# Design review: a minibinder against the molybdopterin synthase sulfur carrier subunit

The target is the molybdopterin synthase sulfur carrier subunit from Actinomycetes.

Target sequence: MSTPPRTPAGPVTVRYFAGARAATGIESETRSAATLEELVGQLVDAHGERLERVLTACSFLVDGTQTRDRSLPLAPGAVVDVLPPFAGG

Starting binder sequence: GDEEIKEFMKEVLKYSYGGEPQKSIDKNTEKYLPKVIEVLGHYSLDEITEERVKKISDDDEVVMLMLMMRNRHKELKAAQ

The two are predicted to dock like this:
């Protein structure tokens, strides 16, 4: 008897806006992460210091709901919007 | 009215970006208020999507702000 498979990390769509889009050079991507903290770590690893600096002040929407709780679980298929502070031009 | 929209925008920016200087919040509010008013002439906050806002404005910052305003509106309704 095997344990049921556990899928703690499923596909998460990340959408970048404004300065975050400029820092990554892309509008969106798909990652496999189970929490917002895990996702953020992956994004920093992939995009480097430029994105890391942007993320320090970002707001995140997870399926349209804002959170600053990086331990928030992400369901498979979640959409995460990366919303940096406004630069004012 | 426009004043209520302006004050809500300030609240949303302050809520979303705590620690930002008040002058930066005020500057961004004034910068985007005309376009936000235009979008809200077409859609209520409950109707906002990225696609709908993009039909009126291609500005990422306008899209972002409308999504944040929709989120805050939803949270306030849920808290009642």

All structures and binding effects described here are model predictions, not experimental findings.

## 1. Positions 16, 64 and 65

With methionine in place of Ser16, leucine in place of Met64 and serine in place of Leu65, the binder ranks worse than the start, which remains the working design. Originally, Ser16 hydrogen-bonds to target Gln66 and Arg68, Met64 lies against target Phe17, Leu83, Pro84 and Phe86, and Leu65 also meets Phe86. The variant cannot be placed reliably, so lost hydrogen bonds and poorer packing are both possible causes.

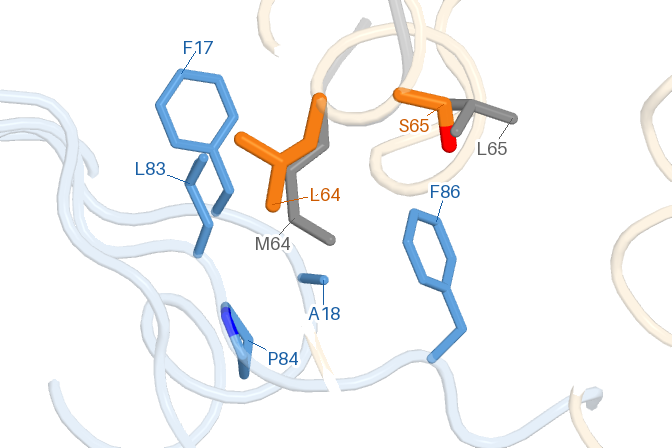
Leucine for Met64 and serine for Leu65, overlaid on the earlier pose near target Phe17, Leu83 and Phe86, with old side chains gray, new ones orange and target residues blue. Only one of the repeated predictions is pictured each time, with dashes for its possible hydrogen bonds; the description keeps to bonds found in a majority of the models.

## 2. Position 28

Aspartate in place of Asn28 is predicted to be deleterious. The asparagine, on binder helix 2, only grazes target Phe86, Ala87 and Gly88, and the variant's binding mode is uncertain. A negative charge may be unwelcome near the target's C-terminus, but such light contacts explain little.

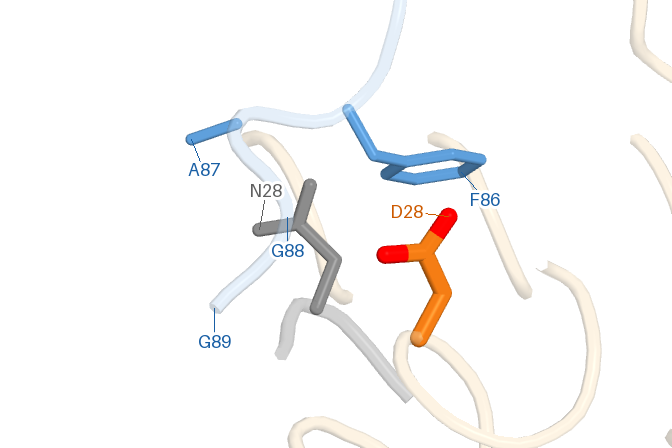
Aspartate for Asn28, beside target Phe86 through Gly89.

## 3. Position 75

Isoleucine in place of Glu75 is predicted to be neutral. The glutamate brushes target Gln66, while isoleucine finds no lasting partner, suggesting a peripheral position on helix 4. The working design keeps Glu75.

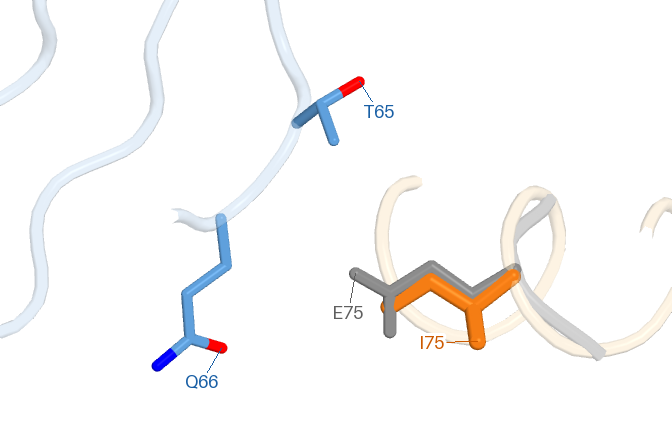
Isoleucine for Glu75, near target Thr65 and Gln66.

## 4. Position 60

With valine in place of Asp60, predicted affinity decreases. This helix 4 aspartate forms a salt bridge with target Arg21 and a hydrogen bond to the backbone of target Ala18. Valine's side chain can make neither, which probably explains why the variant has no well-defined placement.

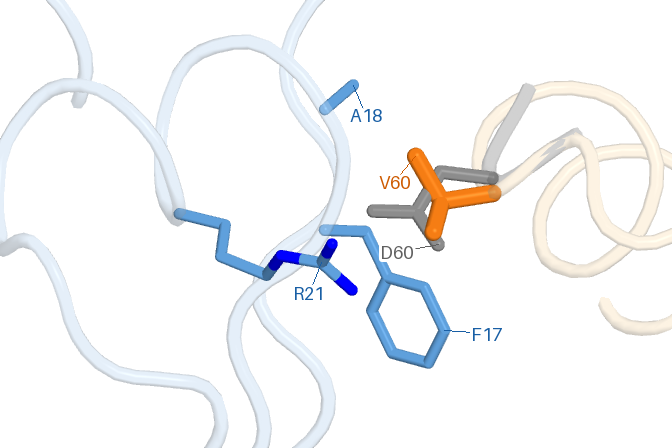
Valine for Asp60, overlaid on the earlier pose beside target Phe17, Ala18 and Arg21.

## 5. Position 31

Glutamine in place of Lys31 leaves predicted affinity about the same. Neither side chain consistently reaches the target from helix 2. Binder Ser16 gains a backbone hydrogen bond to target Ser59 without evident benefit, and the mutation is not carried forward.

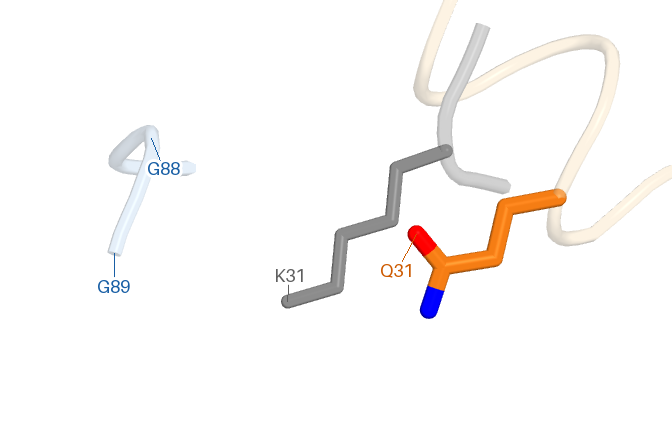
Glutamine for Lys31, with target Gly88 and Gly89.

## 6. Positions 17, 61 and 67

A variant with isoleucine in place of Tyr17, tryptophan in place of Glu61 and asparagine in place of Leu67 ranks worse. In the working design, loop residue Tyr17 rests along target Pro84, Pro85 and Phe86 and hydrogen-bonds to the target backbone at Leu83 and Pro84. Binder Glu61 meets target Phe86, and binder Leu67 covers target Phe17. No dependable complex emerges, and the loss cannot be assigned to one mutation.

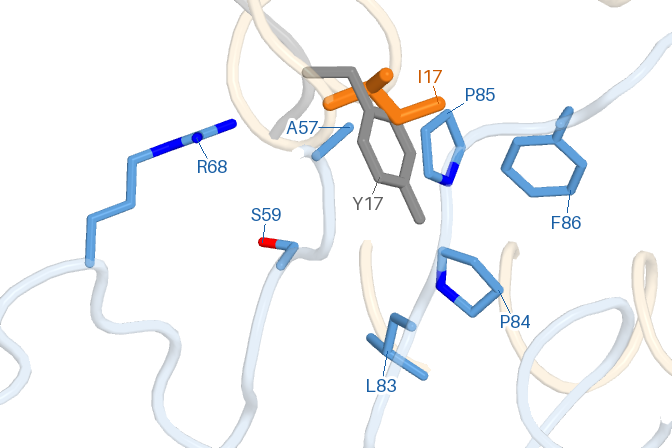
Isoleucine for Tyr17, overlaid on the earlier pose near target Ser59 and Leu83 through Phe86.

## 7. Position 17

Phenylalanine in place of Tyr17 is predicted to be tolerated, with no clear gain. The tyrosine's hydrogen bonds disappear, but the ring stays against target Pro84, Pro85 and Phe86 and also meets target Ser59, to which binder Ser16 gains a backbone hydrogen bond. In this background, the ring seems to matter more than the hydroxyl. Tyr17 is retained.

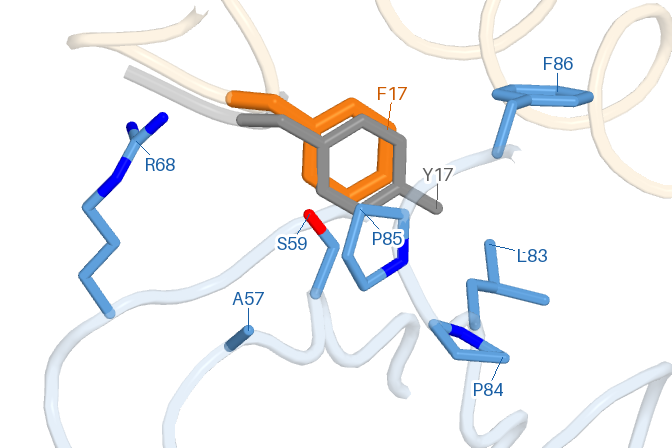
Phenylalanine for Tyr17, near target Ser59 and Leu83 through Phe86.

## 8. Positions 15, 61 and 71

Combining alanine in place of Tyr15, tyrosine in place of Glu61 and leucine in place of Asn71 is predicted to be damaging. Beforehand, Tyr15 skims target Gln66 and Arg68, and Glu61 touches target Phe86. Asn71 sits against target Leu61, Thr65 and Gln66, hydrogen-bonding to the Gln66 backbone. Leucine's side chain cannot supply that bond, but with the new geometry unresolved, any of the mutations could be responsible.

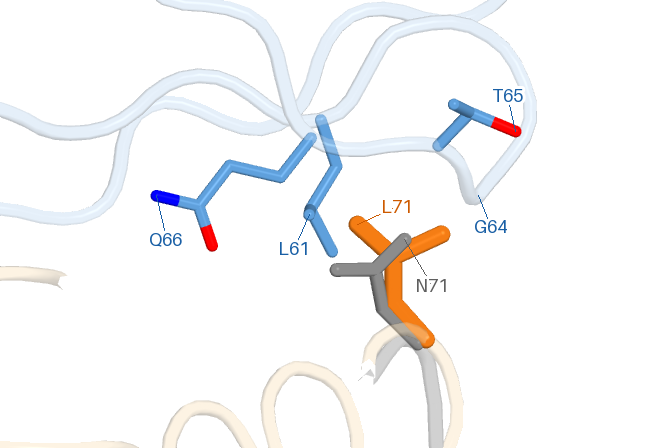
Leucine for Asn71, overlaid on the earlier pose beside target Leu61 and Gly64 through Gln66.

## 9. Position 68

With leucine in place of Met68, predicted affinity increases sharply. On helix 4, methionine touches target Leu83 and Phe86, whereas leucine keeps only Leu83. Elsewhere, binder Tyr15 and Ser16 gain backbone hydrogen bonds to target Arg68 and Ser59, respectively, and binder Asp60 settles against target Ala18. The shorter, less flexible side chain may let the surrounding interface seat better. This variant becomes the working design.

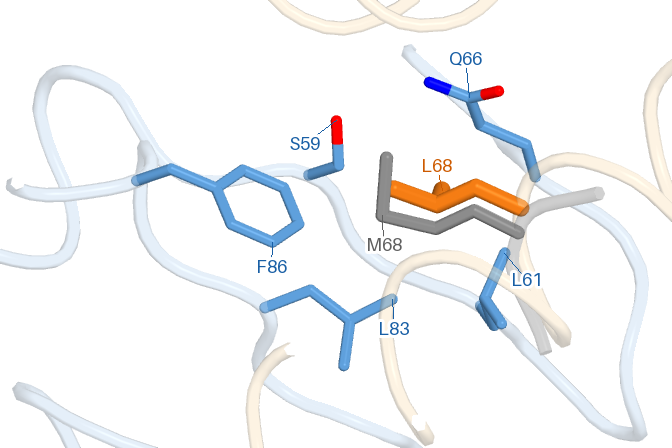
Leucine for Met68, with target Leu61, Leu83 and Phe86.

## 10. Position 18

Proline in place of Gly18 ranks far better and joins Leu68 in the working design. Neither loop residue holds a contact with the target, although binder Leu67 now reaches target Leu61. Proline restricts a backbone that glycine leaves flexible, so it plausibly steadies neighboring Tyr17. The contacts alone do not explain so large a gain.

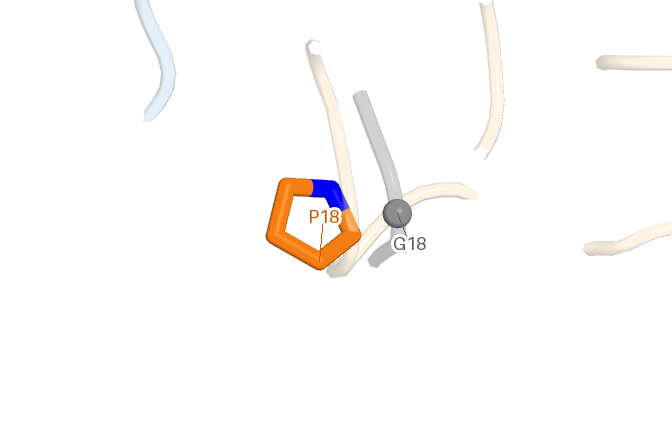
Proline for Gly18, with no target residue close enough to draw.

## 11. Position 64

Isoleucine in place of Met64 is predicted to be strongly deleterious. It preserves contact with target Phe17, Leu83 and Phe86 but loses Pro84. Binder Tyr17 also parts from target Phe86, and binder Asn71 loses target Thr65 and its hydrogen bond to Gln66. This hydrophobic patch appears to suit methionine's long, unbranched chain, which is kept.

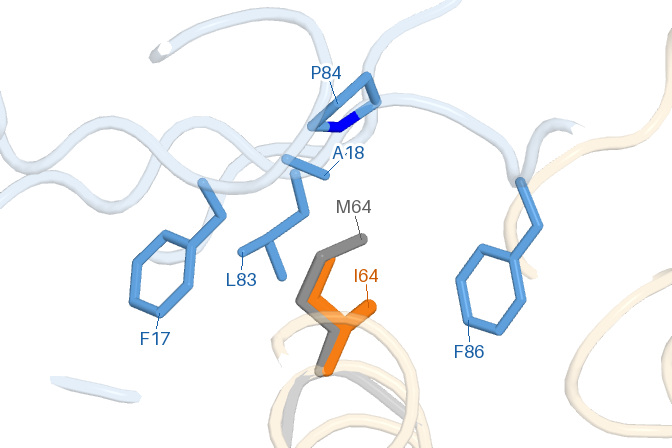
Isoleucine for Met64, among target Phe17, Leu83, Pro84 and Phe86.

## 12. Position 32

Histidine in place of Tyr32 ranks worse and is set aside. Both rings reach target Phe86 from helix 2. The variant even adds a hydrogen bond from binder Glu61 to the target's Ala87 backbone, and binder Leu68 now meets Phe86, so the contacts do not account for the decline.

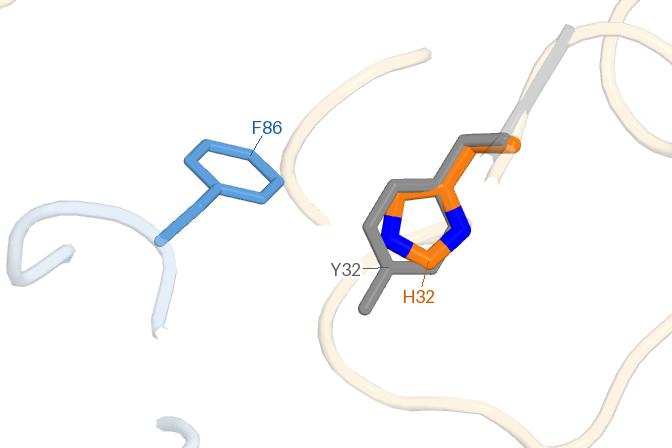
Histidine for Tyr32, beside target Phe86.

## 13. Positions 61, 64 and 71

With tyrosine in place of Glu61, valine in place of Met64 and aspartate in place of Asn71, predicted affinity decreases steeply. In the working design, Glu61 and Met64 both meet target Phe86, while Asn71 hydrogen-bonds to the target backbone at Gly64 and Gln66. The variant has no trustworthy bound structure. Valine's short reach and aspartate's lack of a side-chain hydrogen-bond donor are plausible liabilities, though neither is isolated.

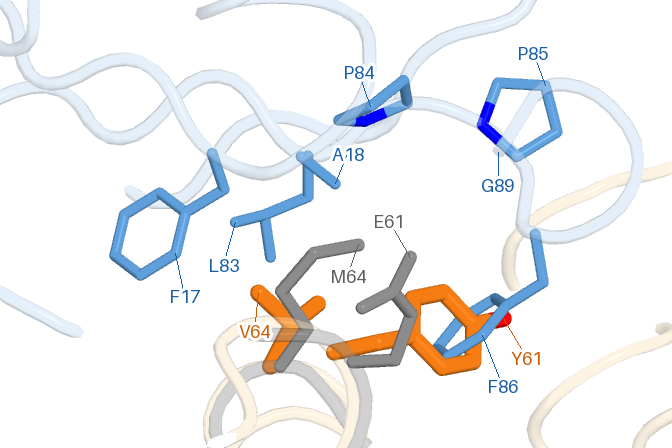
Valine for Met64 and tyrosine for Glu61, overlaid on the earlier pose near target Phe17 and Leu83 through Phe86.

## 14. Positions 64, 67 and 70

Histidine in place of Met64, lysine in place of Leu67 and leucine in place of Arg70 together rank far worse. His64 misses target Pro84, as isoleucine does. Lys67 still touches target Leu61 and gains a salt bridge to target Asp81, but lies near the target's positively charged Arg15. Leu70 gives up a hydrogen bond to the target's Gly64 backbone, and binder Asp60 loses its hold on target Ala18. The new salt bridge apparently cannot offset these combined costs.

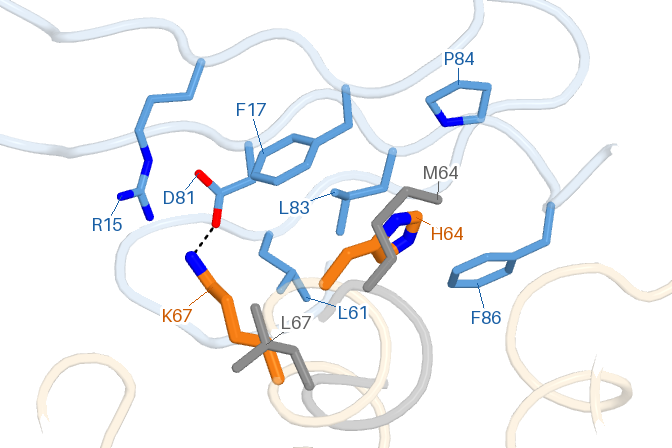
Histidine for Met64 and lysine for Leu67, with target Arg15, Phe17, Asp81 and Pro84.

## 15. Positions 13, 15 and 17

The combination of tryptophan in place of Leu13, glutamine in place of Tyr15 and phenylalanine in place of Tyr17 is predicted to be severely damaging. Trp13 keeps leucine's contact with target Phe86 and adds Pro85, while Gln15 preserves the backbone hydrogen bond to target Arg68. The binder's ring at position 17 loses both its hydrogen bonds and its contact with Phe86. Bulky tryptophan may displace that ring, but its effect is not tested separately.

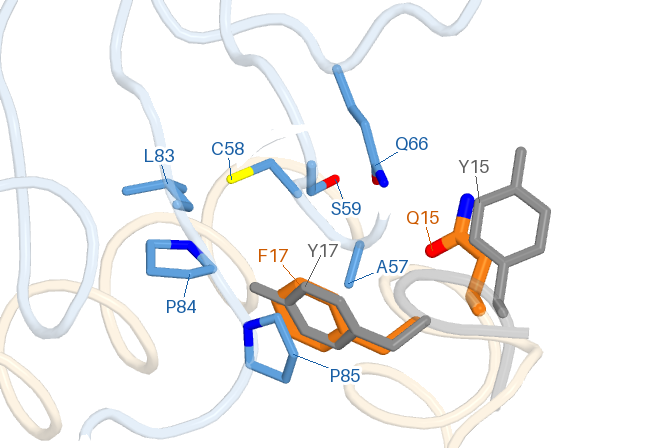
Phenylalanine for Tyr17 and glutamine for Tyr15, with target Ser59, Gln66 and Leu83 through Pro85.

## 16. Positions 32, 50 and 71

The combination of histidine in place of Tyr32, valine in place of Glu50 and serine in place of Asn71 is predicted to be advantageous, and all three enter the working design. On helix 3, position 50 trades a salt bridge with target Arg15 for packing against target Phe17, which binder Val63 and Leu67 now also touch. Ser71 keeps the hydrogen bonds to the target backbone at Gly64 and Gln66 with less packing, and His32 only grazes target Phe86. Better burial of Phe17 is a plausible explanation, but no single mutation can be credited, and His32 alone ranks worse.

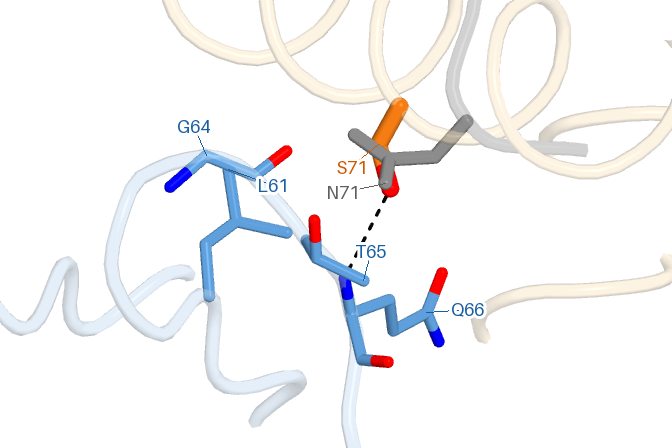
Serine for Asn71, beside target Leu61 and Gly64 through Gln66.

## 17. Positions 17, 48 and 61

With phenylalanine in place of Tyr17, leucine in place of Ile48 and aspartate in place of Glu61, the variant ranks worse and is not adopted. Binder position 17 again loses its hydrogen bonds and its contact with target Phe86. Asp61 still meets Phe86 but, perhaps being too short, drops the hydrogen bond to the target's Ala87 backbone. Loop position 48 has no stable target contact either way. Binder Val50 and Leu68 also part from target Phe17 and Phe86, respectively, so several small losses may add up.

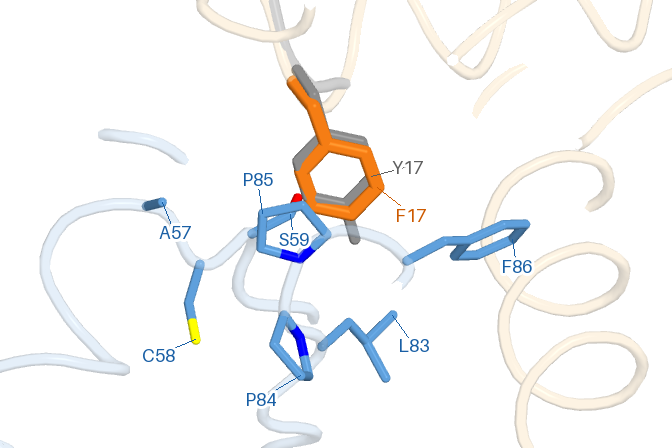
Phenylalanine for Tyr17, with target Ala57 through Ser59 and Leu83 through Phe86.

## The best design and what the target favors

Variant 16 is the best overall and ranks far better than the start, with a confidently modelled interface. It carries Pro18, His32, Val50, Leu68 and Ser71.

Final binder sequence: GDEEIKEFMKEVLKYSYPGEPQKSIDKNTEKHLPKVIEVLGHYSLDEITVERVKKISDDDEVVMLMLLMRSRHKELKAAQ

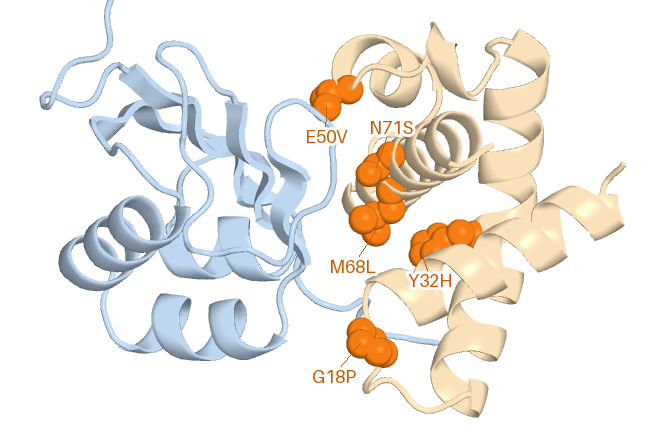
The whole final complex, with the target pale blue, the binder pale orange and side chains that differ from the start as orange spheres.

The predictions favor a closely fitted hydrophobic surface over target Phe17, Leu83, Pro84 and Phe86. Binder Met64 spans this patch, and every variant replacing it ranks worse, although only isoleucine is tested alone. Around it, binder Val50, Val63 and Leu67 cover target Phe17, while binder Leu13 and Leu65 meet target Phe86. The clearest individual gains come from leucine at binder position 68 and proline at 18. Position 17 appears to suit an aromatic ring, with tyrosine the safer choice: phenylalanine is neutral alone, but both combinations containing it rank worse.

At the rim, the predictions favor polar binder side chains matched to target partners: Asp60 for Arg21 and the Ala18 backbone, Glu61 for the Ala87 backbone, and a small, neutral hydrogen-bonding residue at 71 for the Gly64 and Gln66 backbone. The evidence for positions 61 and 71 comes only from combined mutations. Single mutations argue against valine at binder position 60, aspartate at 28, isoleucine at 64 and histidine at 32 on its own. More tentatively, the combinations argue against bulky aromatics at 13 or 61 and polar or charged side chains at 65 or 67.